The site on this peroxiredoxin posed a problem of mixed chemistry. Its loops carried many aspartates and glutamates, interspersed with exposed backbone groups and small nonpolar patches of proline and alanine, and a nanobody had to cover them while making up for the water it displaced. All structures and changes in binding described here were computed, and none was measured.

Target sequence: MDDTVPAVGTDAPAFTAPVADDDGITPRPLDAYLDETPTVLAFFPAAFSGTCTTEFCTFRDSLGPLATEEATVLGISTDLPWALAEFRAAESLPFPLVADNDGSVCRAYGVRTKYEQLGIDGVARRSVFVVDANGTVTYRWLADDPGTEPDYGAVSAAVEAAGED

Starting nanobody: QVQLQESGGGLVQPGGSLRLSCAASGSDFKIHSMGWYRQVPGKERELVATINSKGRPHFADSARGRFTISRGNAKNTVYLQMNNLKPEDTAVYYCWSLFRGYRYTSTWGQGTQVTVSS

Computed backbone of the complex, before any changes:
Amino acid sequence: MDDTVPAVGTDAPAFTAPVADDDGITPRPLDAYLDETPTVLAFFPAAFSGTCTTEFCTFRDSLGPLATEEATVLGISTDLPWALAEFRAAESLPFPLVADNDGSVCRAYGVRTKYEQLGIDGVARRSVFVVDANGTVTYRWLADDPGTEPDYGAVSAAVEAAGED
Amino acid sequence: QVQLQESGGGLVQPGGSLRLSCAASGSDFKIHSMGWYRQVPGKERELVATINSKGRPHFADSARGRFTISRGNAKNTVYLQMNNLKPEDTAVYYCWSLFRGYRYTSTWGQGTQVTVSS
């Protein structure tokens, strides 16, 4: 068990980071997104990479309606916020993207990692956390390797379960 | 079209207090979070405080302990109580609101000036 990955049943680590959305780039705290519906934190290694594009287009197509009615989705990577803004626009993603450019959010969630085969240090390990309205982690999934996508059905089920409280 | 209207700014001496108010008006929509940012000329807007739909507050380090934030009963209003004001708190204070919807849109008020000087 990673010592820094939040366990299910514990508080989601707080953060304030630049967020790319329709209003541009503005620092926003995680708490601003916590409400009566659950929040999905989707960590990903890099904007515009093939797997990340597929994953977030799948989130858009599978969870987008859910995010407008039953959950909030935040994508999180160590890209600079301008790259995330372009990724969001290019792929028509409806949900905000969080720029963890100093890696502090990834460290707080125990998901900071490397792509050593490419010589890249300091990216997010692909992972998903579901956070309920009280700020409690109720589901987590971490990819074994960079090419593995989450089980989108499991994420949807976790969102539904978290919203029942 | 949603509009945010701030009030409560003004001139105050160091150590004084002000209460800022903001109300959202316009088309029906779900307000998710409300809050306050501030801006000194020539600098970017900086976070002061937010409060989500469940009433959970968040404060920037500069505000923690001196400011409190609350929402009105209808959740379309937000208040910022600023105590023990310092000259460095001088700025235009902007109300901000995040709306639940397809793209999580937000909007800004027009701003209210707070000036802390002797």
């Amino acid at each position: 068990m990673d010592d820094t990955v939040p366990a299910v049943g514990t508080d989601a680590p707080a953060f304030t980071a630049p967020v790319a959305d329709d209003d541009g780039i503005t620092p926003r705290p995680l708490d601003a997104y916590l409400d009566e519906t659950p929040t999905v934190l989707a960590f990903f290694p890099a904007a515009f990479s093939g797997t990340c594009t597929t994953e977030f287009c799948t989130f858009r197509d599978s969870l987008g309606p859910l995010a407008t009615e039953e959950a909030t989705v935040l994508g999180i990577s160590t890209d600079l916020p301008w790259a995330l803004a372009e990724f969001r626009a290019a792929e028509s993603l409806p949900f905000p993207l969080v720029a963890d450019n100093d890696g502090s959010v990834c460290r707080a969630y125990g998901v900071r990692t490397k792509y050593e085969q490419l010589g890249i240090d300091g990216v997010a390990r692909r992972s998903v956390f579901v956070v309920d309205a009280n700020g409690t982690v109720t589901y987590r999934w971490l990819a074994d390797d960079p090419g593995t996508e989450p089980d989108y059905g499991a994420v949807s089920a976790a969102v539904e379960a978290a919203g029942e409280d | 079209q949603v509009q945010l209207q701030e009030s409560g700014g003004g001139l105050v001496q160091p150590g004084g207090s002000l209460r800022l108010s903001c109300a959202a008006s316009g088309s029906d929509f779900k307000i998710h979070s409300m809050g306050w940012y501030r801006q000194v000329p020539g600098k970017e807007r900086e976070l002061v405080a937010t409060i989500n739909s469940k009433g959970r507050p968040h404060f920037a380090d500069s505000a923690r302990g001196r400011f409190t934030i609350s929402r009105g009963n209808a959740k379309n209003t937000v208040y910022l109580q600023m105590n023990n004001l310092k000259p460095e708190d001088t700025a235009v204070y902007y109300c901000w609101s995040l709306f639940r919807g397809y793209r999580y849109t937000s909007t800004w008020g027009q701003g209210t000036q707070v000036t802390v000087s002797s």

Residues were numbered sequentially along each chain, not by an antibody scheme. Each design was made from the running best, initially the starting nanobody.

The first replacement was Y104I in CDR3, where the tyrosine had hydrogen-bonded to target Thr72 and rested against it and Pro96. Computed binding went up, and the design became the running best. Isoleucine kept both packing contacts without the hydrogen bond, suggesting that a nonpolar side chain was enough here. Elsewhere, binder Trp108 gained a hydrogen bond to target Asp23, while binder His32, Arg100 and Tyr102 gave up contacts, so the cause may not have been purely local.

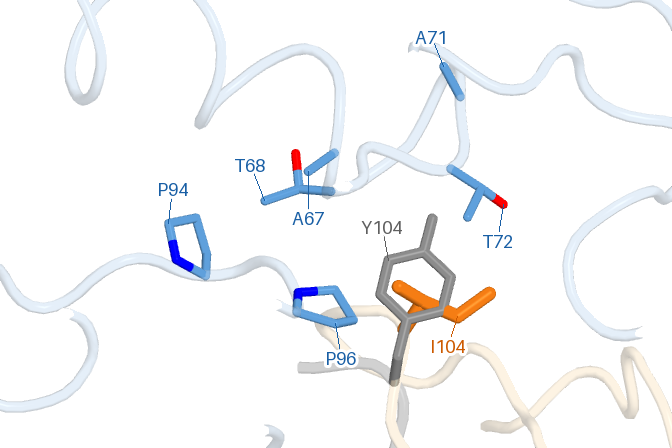
Y104I near target Thr72, Pro94 and Pro96, with the old side chain in gray, the new one in orange and target residues in blue. Throughout, dashed lines are the polar contacts of just the one model drawn; the description keeps to bonds found in a majority of the models.

R100F changed a CDR3 arginine that had hydrogen-bonded to the backbone of target Ala67 and Ala71. The predicted loss was large, and arginine stayed. Phenylalanine lay against target Asp35 instead, and the bond from binder Trp108 to target Asp23 disappeared. A phenyl ring cannot donate hydrogen bonds, which probably left that stretch of backbone without a partner.

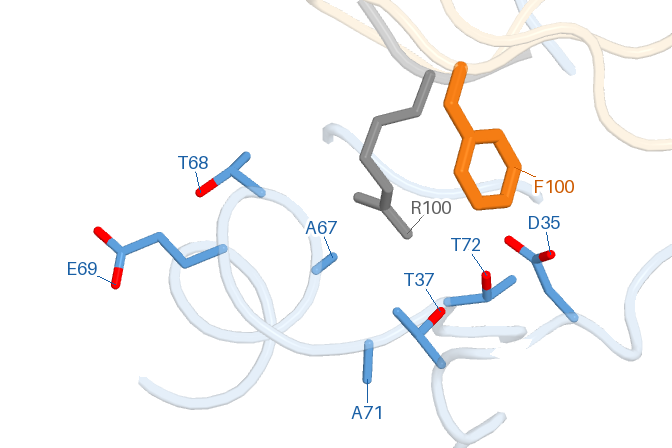
R100F with target Asp35, Ala67 and Ala71.

In CDR2, K54R replaced a lysine that had only grazed target Ala133 and Asn134. Predicted binding was essentially unchanged, so the running best stood. Arginine packed against Ala133 and hydrogen-bonded to Asn134, perhaps gaining no more than it cost to immobilize a long side chain.

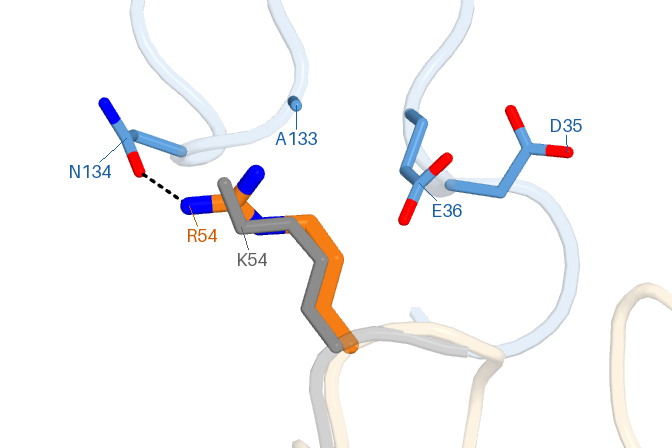
K54R beside target Ala133 and Asn134.

H32R altered CDR1, where the histidine had leaned on target Asp35 and hydrogen-bonded to it. The design ranked about level with the running best and was not kept. Arginine formed a salt bridge with Asp35 and a hydrogen bond to target Thr72. These contacts looked favorable and did not explain the flat result.

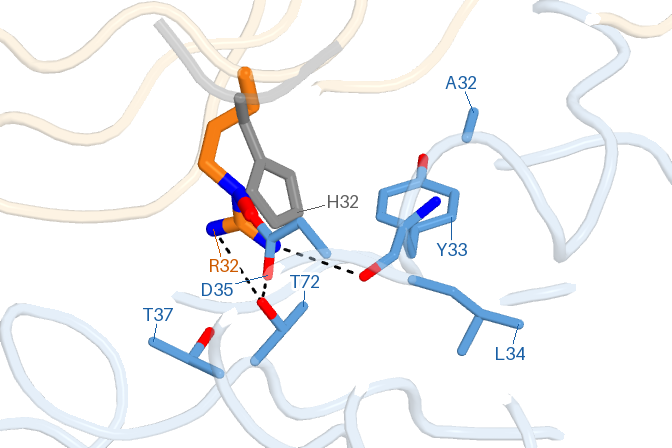
H32R with target Asp35 and Thr72.

Binder Ser33, which sat against target Ala32 and hydrogen-bonded to its backbone, was changed next, in S33D. Computed binding fell sharply, and the design was dropped. The variant could not be placed reliably on the target, so its contacts were unknown. Plausibly, a carboxylate was poorly tolerated so close to backbone carbonyls and target Asp31.

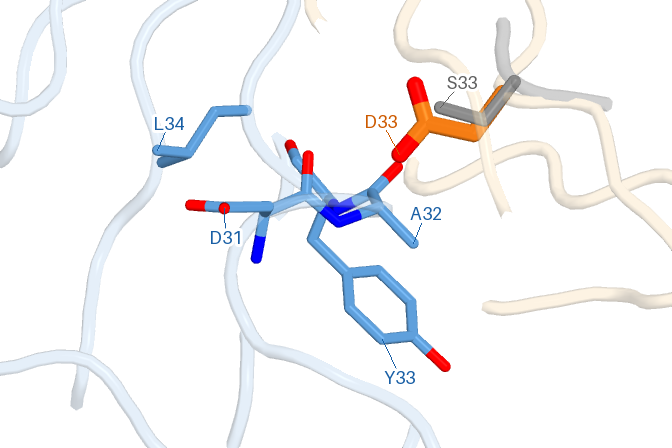
S33D laid onto the earlier design's pose, near target Asp31, Ala32 and Tyr33.

R56M replaced a CDR2 arginine that had packed against target Asp31 and formed a salt bridge with it. Predicted binding held steady, and the running best kept arginine. Methionine made only glancing contact with target Asp31 and Leu34. The salt bridge apparently added little on balance, as can happen when water competes for both charges.

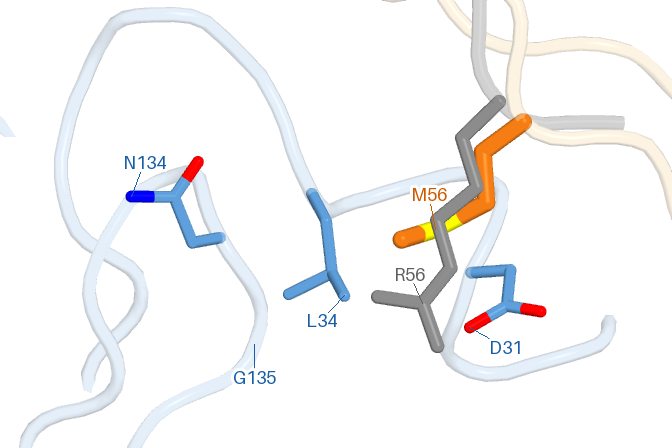
R56M near target Asp31 and Leu34.

T107E changed a CDR3 threonine that had just brushed target Asp23. There was no clear predicted gain or loss, and the replacement was set aside. Glutamate remained equally peripheral, probably leaving its charge in solvent.

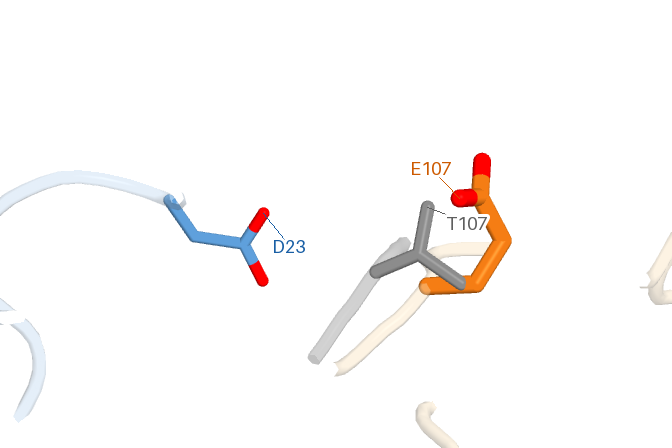
T107E beside target Asp23.

Nearby, T105D replaced a threonine that had hydrogen-bonded to target Asp22. Computed binding hardly moved, and threonine was retained. Aspartate lost the bond and put a negative charge near target Asp22 and Asp23. The contacts did not account for this tolerance, although a mobile loop edge might have eased the repulsion.

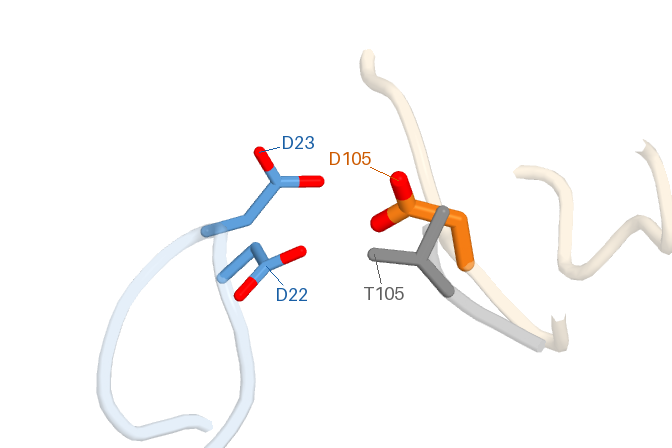
T105D with target Asp22 and Asp23.

H32K returned to the CDR1 histidine, with its packing and hydrogen bond to target Asp35. This design ranked higher and became the running best. Lysine made a salt bridge with Asp35 and a hydrogen bond to target Thr72, while binder Tyr37 and Ser53 lost contacts with target Thr26 and Asp35, respectively. Arginine had made the same new contacts without benefit, so charge alone was not the explanation; the smaller ammonium group may have fitted more easily.

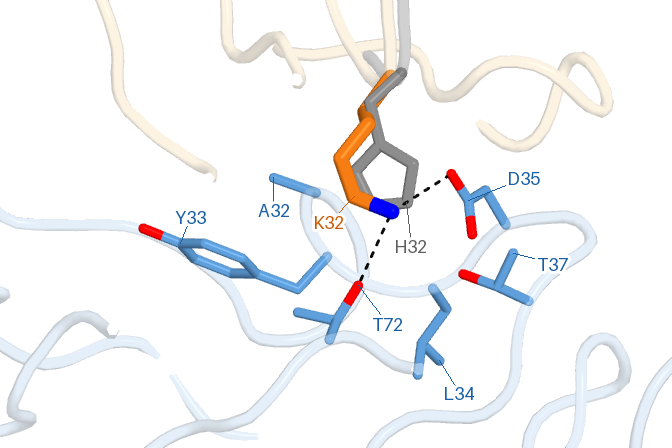
H32K with target Asp35, Thr37 and Thr72.

T50A shortened a CDR2 threonine that had rested on target Pro29. Predicted binding was greatly reduced, and the replacement was discarded. Alanine had no lasting contact with the target, and new contacts from binder Lys32 and Tyr37 did not compensate. The branched threonine probably filled a space against the proline ring that a methyl group could not.

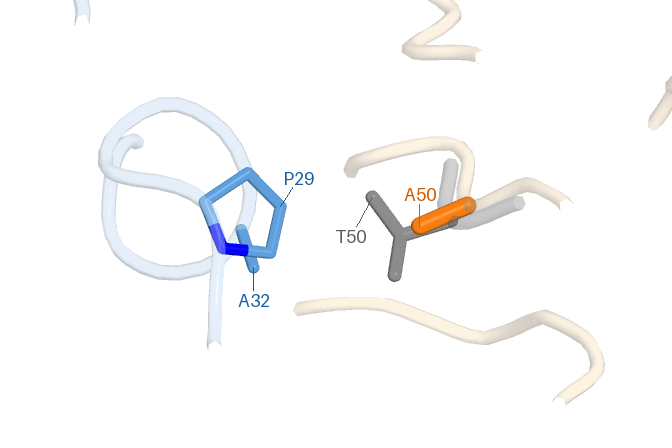
T50A near target Pro29 and Ala32.

In the same loop, N52D replaced an asparagine that had hydrogen-bonded to the backbone of target Asp31 and Leu34. The design ranked far lower and was not carried forward. Aspartate scarcely reached either residue. Although similar in size, it lacks the amide's hydrogen-bond donor and brings a negative charge, both likely liabilities against the backbone of an acidic segment.

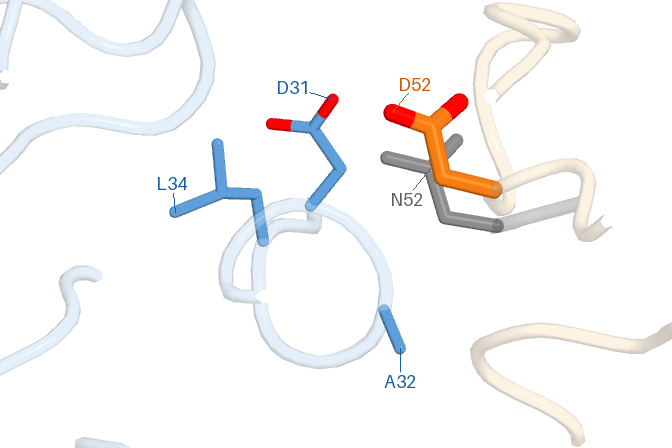
N52D with target Asp31, Ala32 and Leu34.

K32L exchanged the CDR1 lysine, which had paired with target Asp35 and hydrogen-bonded to Thr72, for leucine. Computed binding went down, so lysine stayed. Leucine still lay against Asp35 but made neither polar contact, the probable source of the loss. A salt bridge from binder Arg100 to that aspartate appeared without making up the difference.

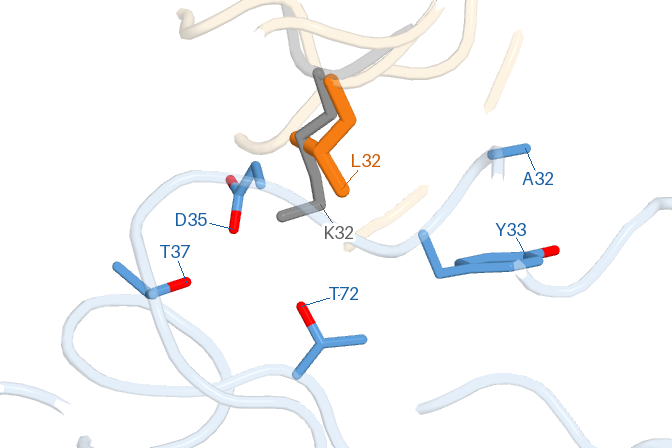
K32L near target Asp35 and Thr72.

T105S trimmed the CDR3 threonine, which in this running best only skimmed target Asp21, Asp22 and Asp23. Predicted binding was about the same, and the design was not adopted. Serine kept a faint contact with Asp22, suggesting that the threonine methyl group contributed little.

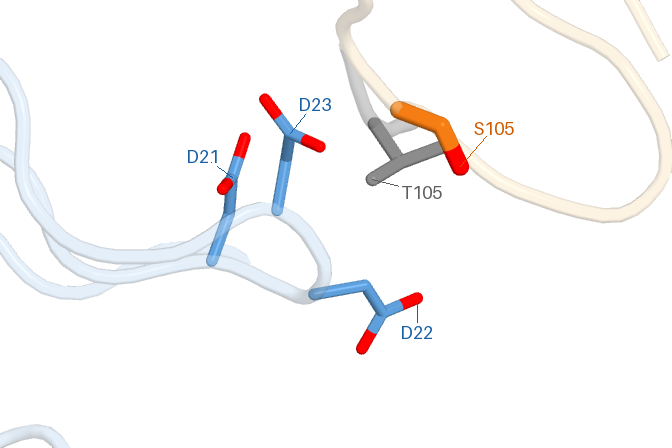
T105S with target Asp21, Asp22 and Asp23.

The next design combined K54R and P57E in CDR2. The lysine had packed against target Ala133, and the proline had lightly touched target Asp31. The pair gave a predicted gain, and both entered the running best. Arginine lay along target Asp35, Glu36 and Ala133 and hydrogen-bonded to Asn134, whereas the new glutamate stayed at the fringe of Asp31. Binder Arg56 gained packing against target Leu34, and binder Lys30 lost a salt bridge with target Glu36. Broader CDR2 contact may have helped, but K54R alone had been neutral in an earlier background and P57E was not tried alone, so neither could take the credit.

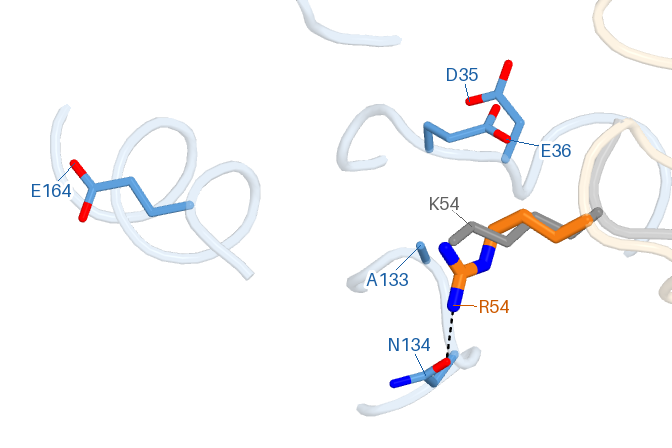
K54R with target Asp35, Glu36, Ala133 and Asn134.

S33A removed the hydroxyl of the CDR1 serine that had touched target Ala32 and hydrogen-bonded to its backbone. Predicted binding improved, making this the running best. Alanine kept the packing, binder Asn52 settled against target Ala32 and Asp35, and binder Arg54 gained a hydrogen bond to the backbone of target Ala133. Together with S33D, this suggested a snug position suited to a small side chain with little water to shed.

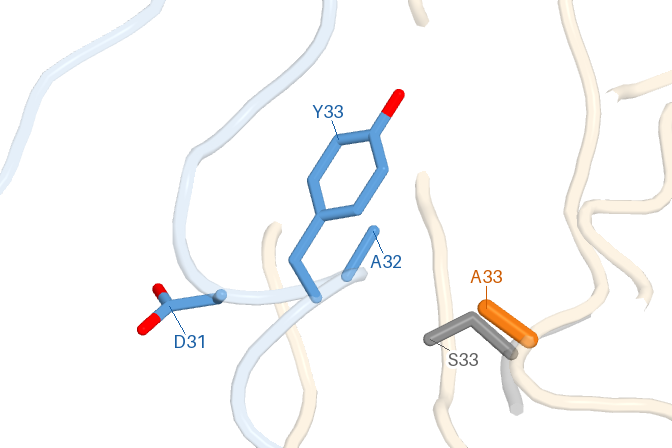
S33A beside target Asp31, Ala32 and Tyr33.

T107N revisited the CDR3 threonine at the margin of target Asp23. The ranking was practically unchanged, and threonine remained. Asparagine touched Asp23 just as lightly, and binder Arg100 lost its packing against target Glu69. As with glutamate, the side chain seemed too far out to matter.

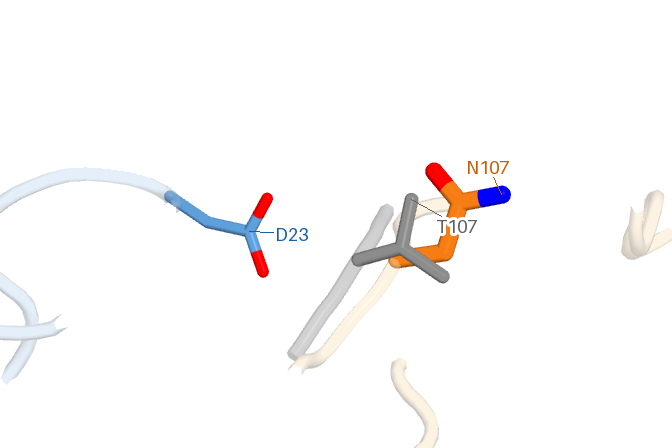
T107N near target Asp23.

K32H restored the original histidine in place of the lysine that linked target Asp35 and Thr72. The result was a predicted loss, and the running best kept lysine. Histidine packed against Asp35 and hydrogen-bonded to it, but lacked the salt bridge and the bond to Thr72, and several CDR2 contacts shifted. Lysine's combination of reach, charge and a compact tip again appeared to suit this spot.

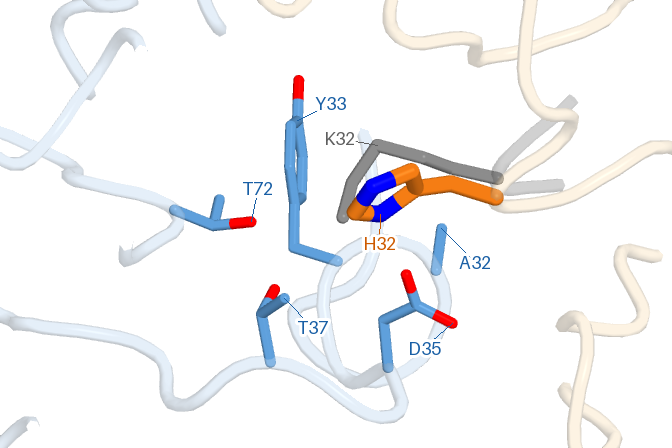
K32H with target Asp35 and Thr72.

The best design overall carried H32K, S33A, K54R, P57E and Y104I. It ranked far higher than the starting nanobody, and its interface was predicted with confidence.

Final nanobody: QVQLQESGGGLVQPGGSLRLSCAASGSDFKIKAMGWYRQVPGKERELVATINSRGREHFADSARGRFTISRGNAKNTVYLQMNNLKPEDTAVYYCWSLFRGYRITSTWGQGTQVTVSS

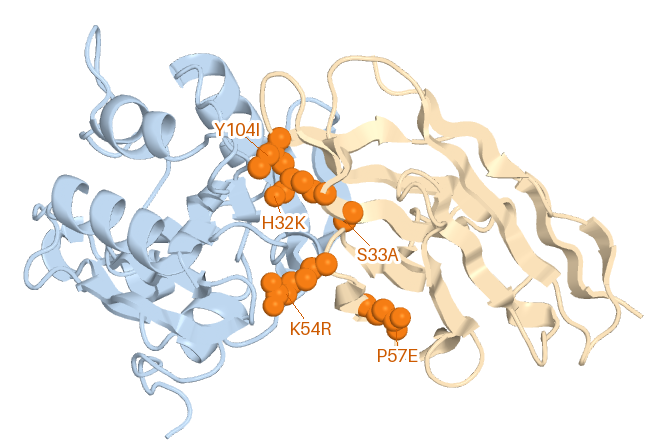
The whole final complex, with the target in pale blue, the binder in pale orange and side chains that differ from the start as orange spheres.

The predictions favored a binder that offered hydrogen-bond donors to the target's exposed backbone: Asn52 for target Asp31 and Leu34, and Arg100 for the target loop around Ala71. At binder position 32, facing target Asp35 and Thr72, they preferred lysine to histidine or leucine, while arginine only matched histidine. They also favored close packing by modest side chains, with binder Thr50 on target Pro29, binder Ala33 on target Ala32, and binder Ile104 on target Thr72. Binder Arg54 and Glu57 were supported only as a pair. Other binder residues, including Trp96, Leu98, Arg103 and Trp108, contributed contacts but were never varied.

The changes to avoid, by these predictions, were aspartate at binder position 33 or 52, a nonpolar ring at 100, and a shorter side chain at 50. Binder positions 56, 105 and 107 tolerated the replacements tried without any gain. Even on this acidic surface, an added salt bridge did not guarantee better computed binding, and negative charge was costly only where the binder pressed close to the target's backbone.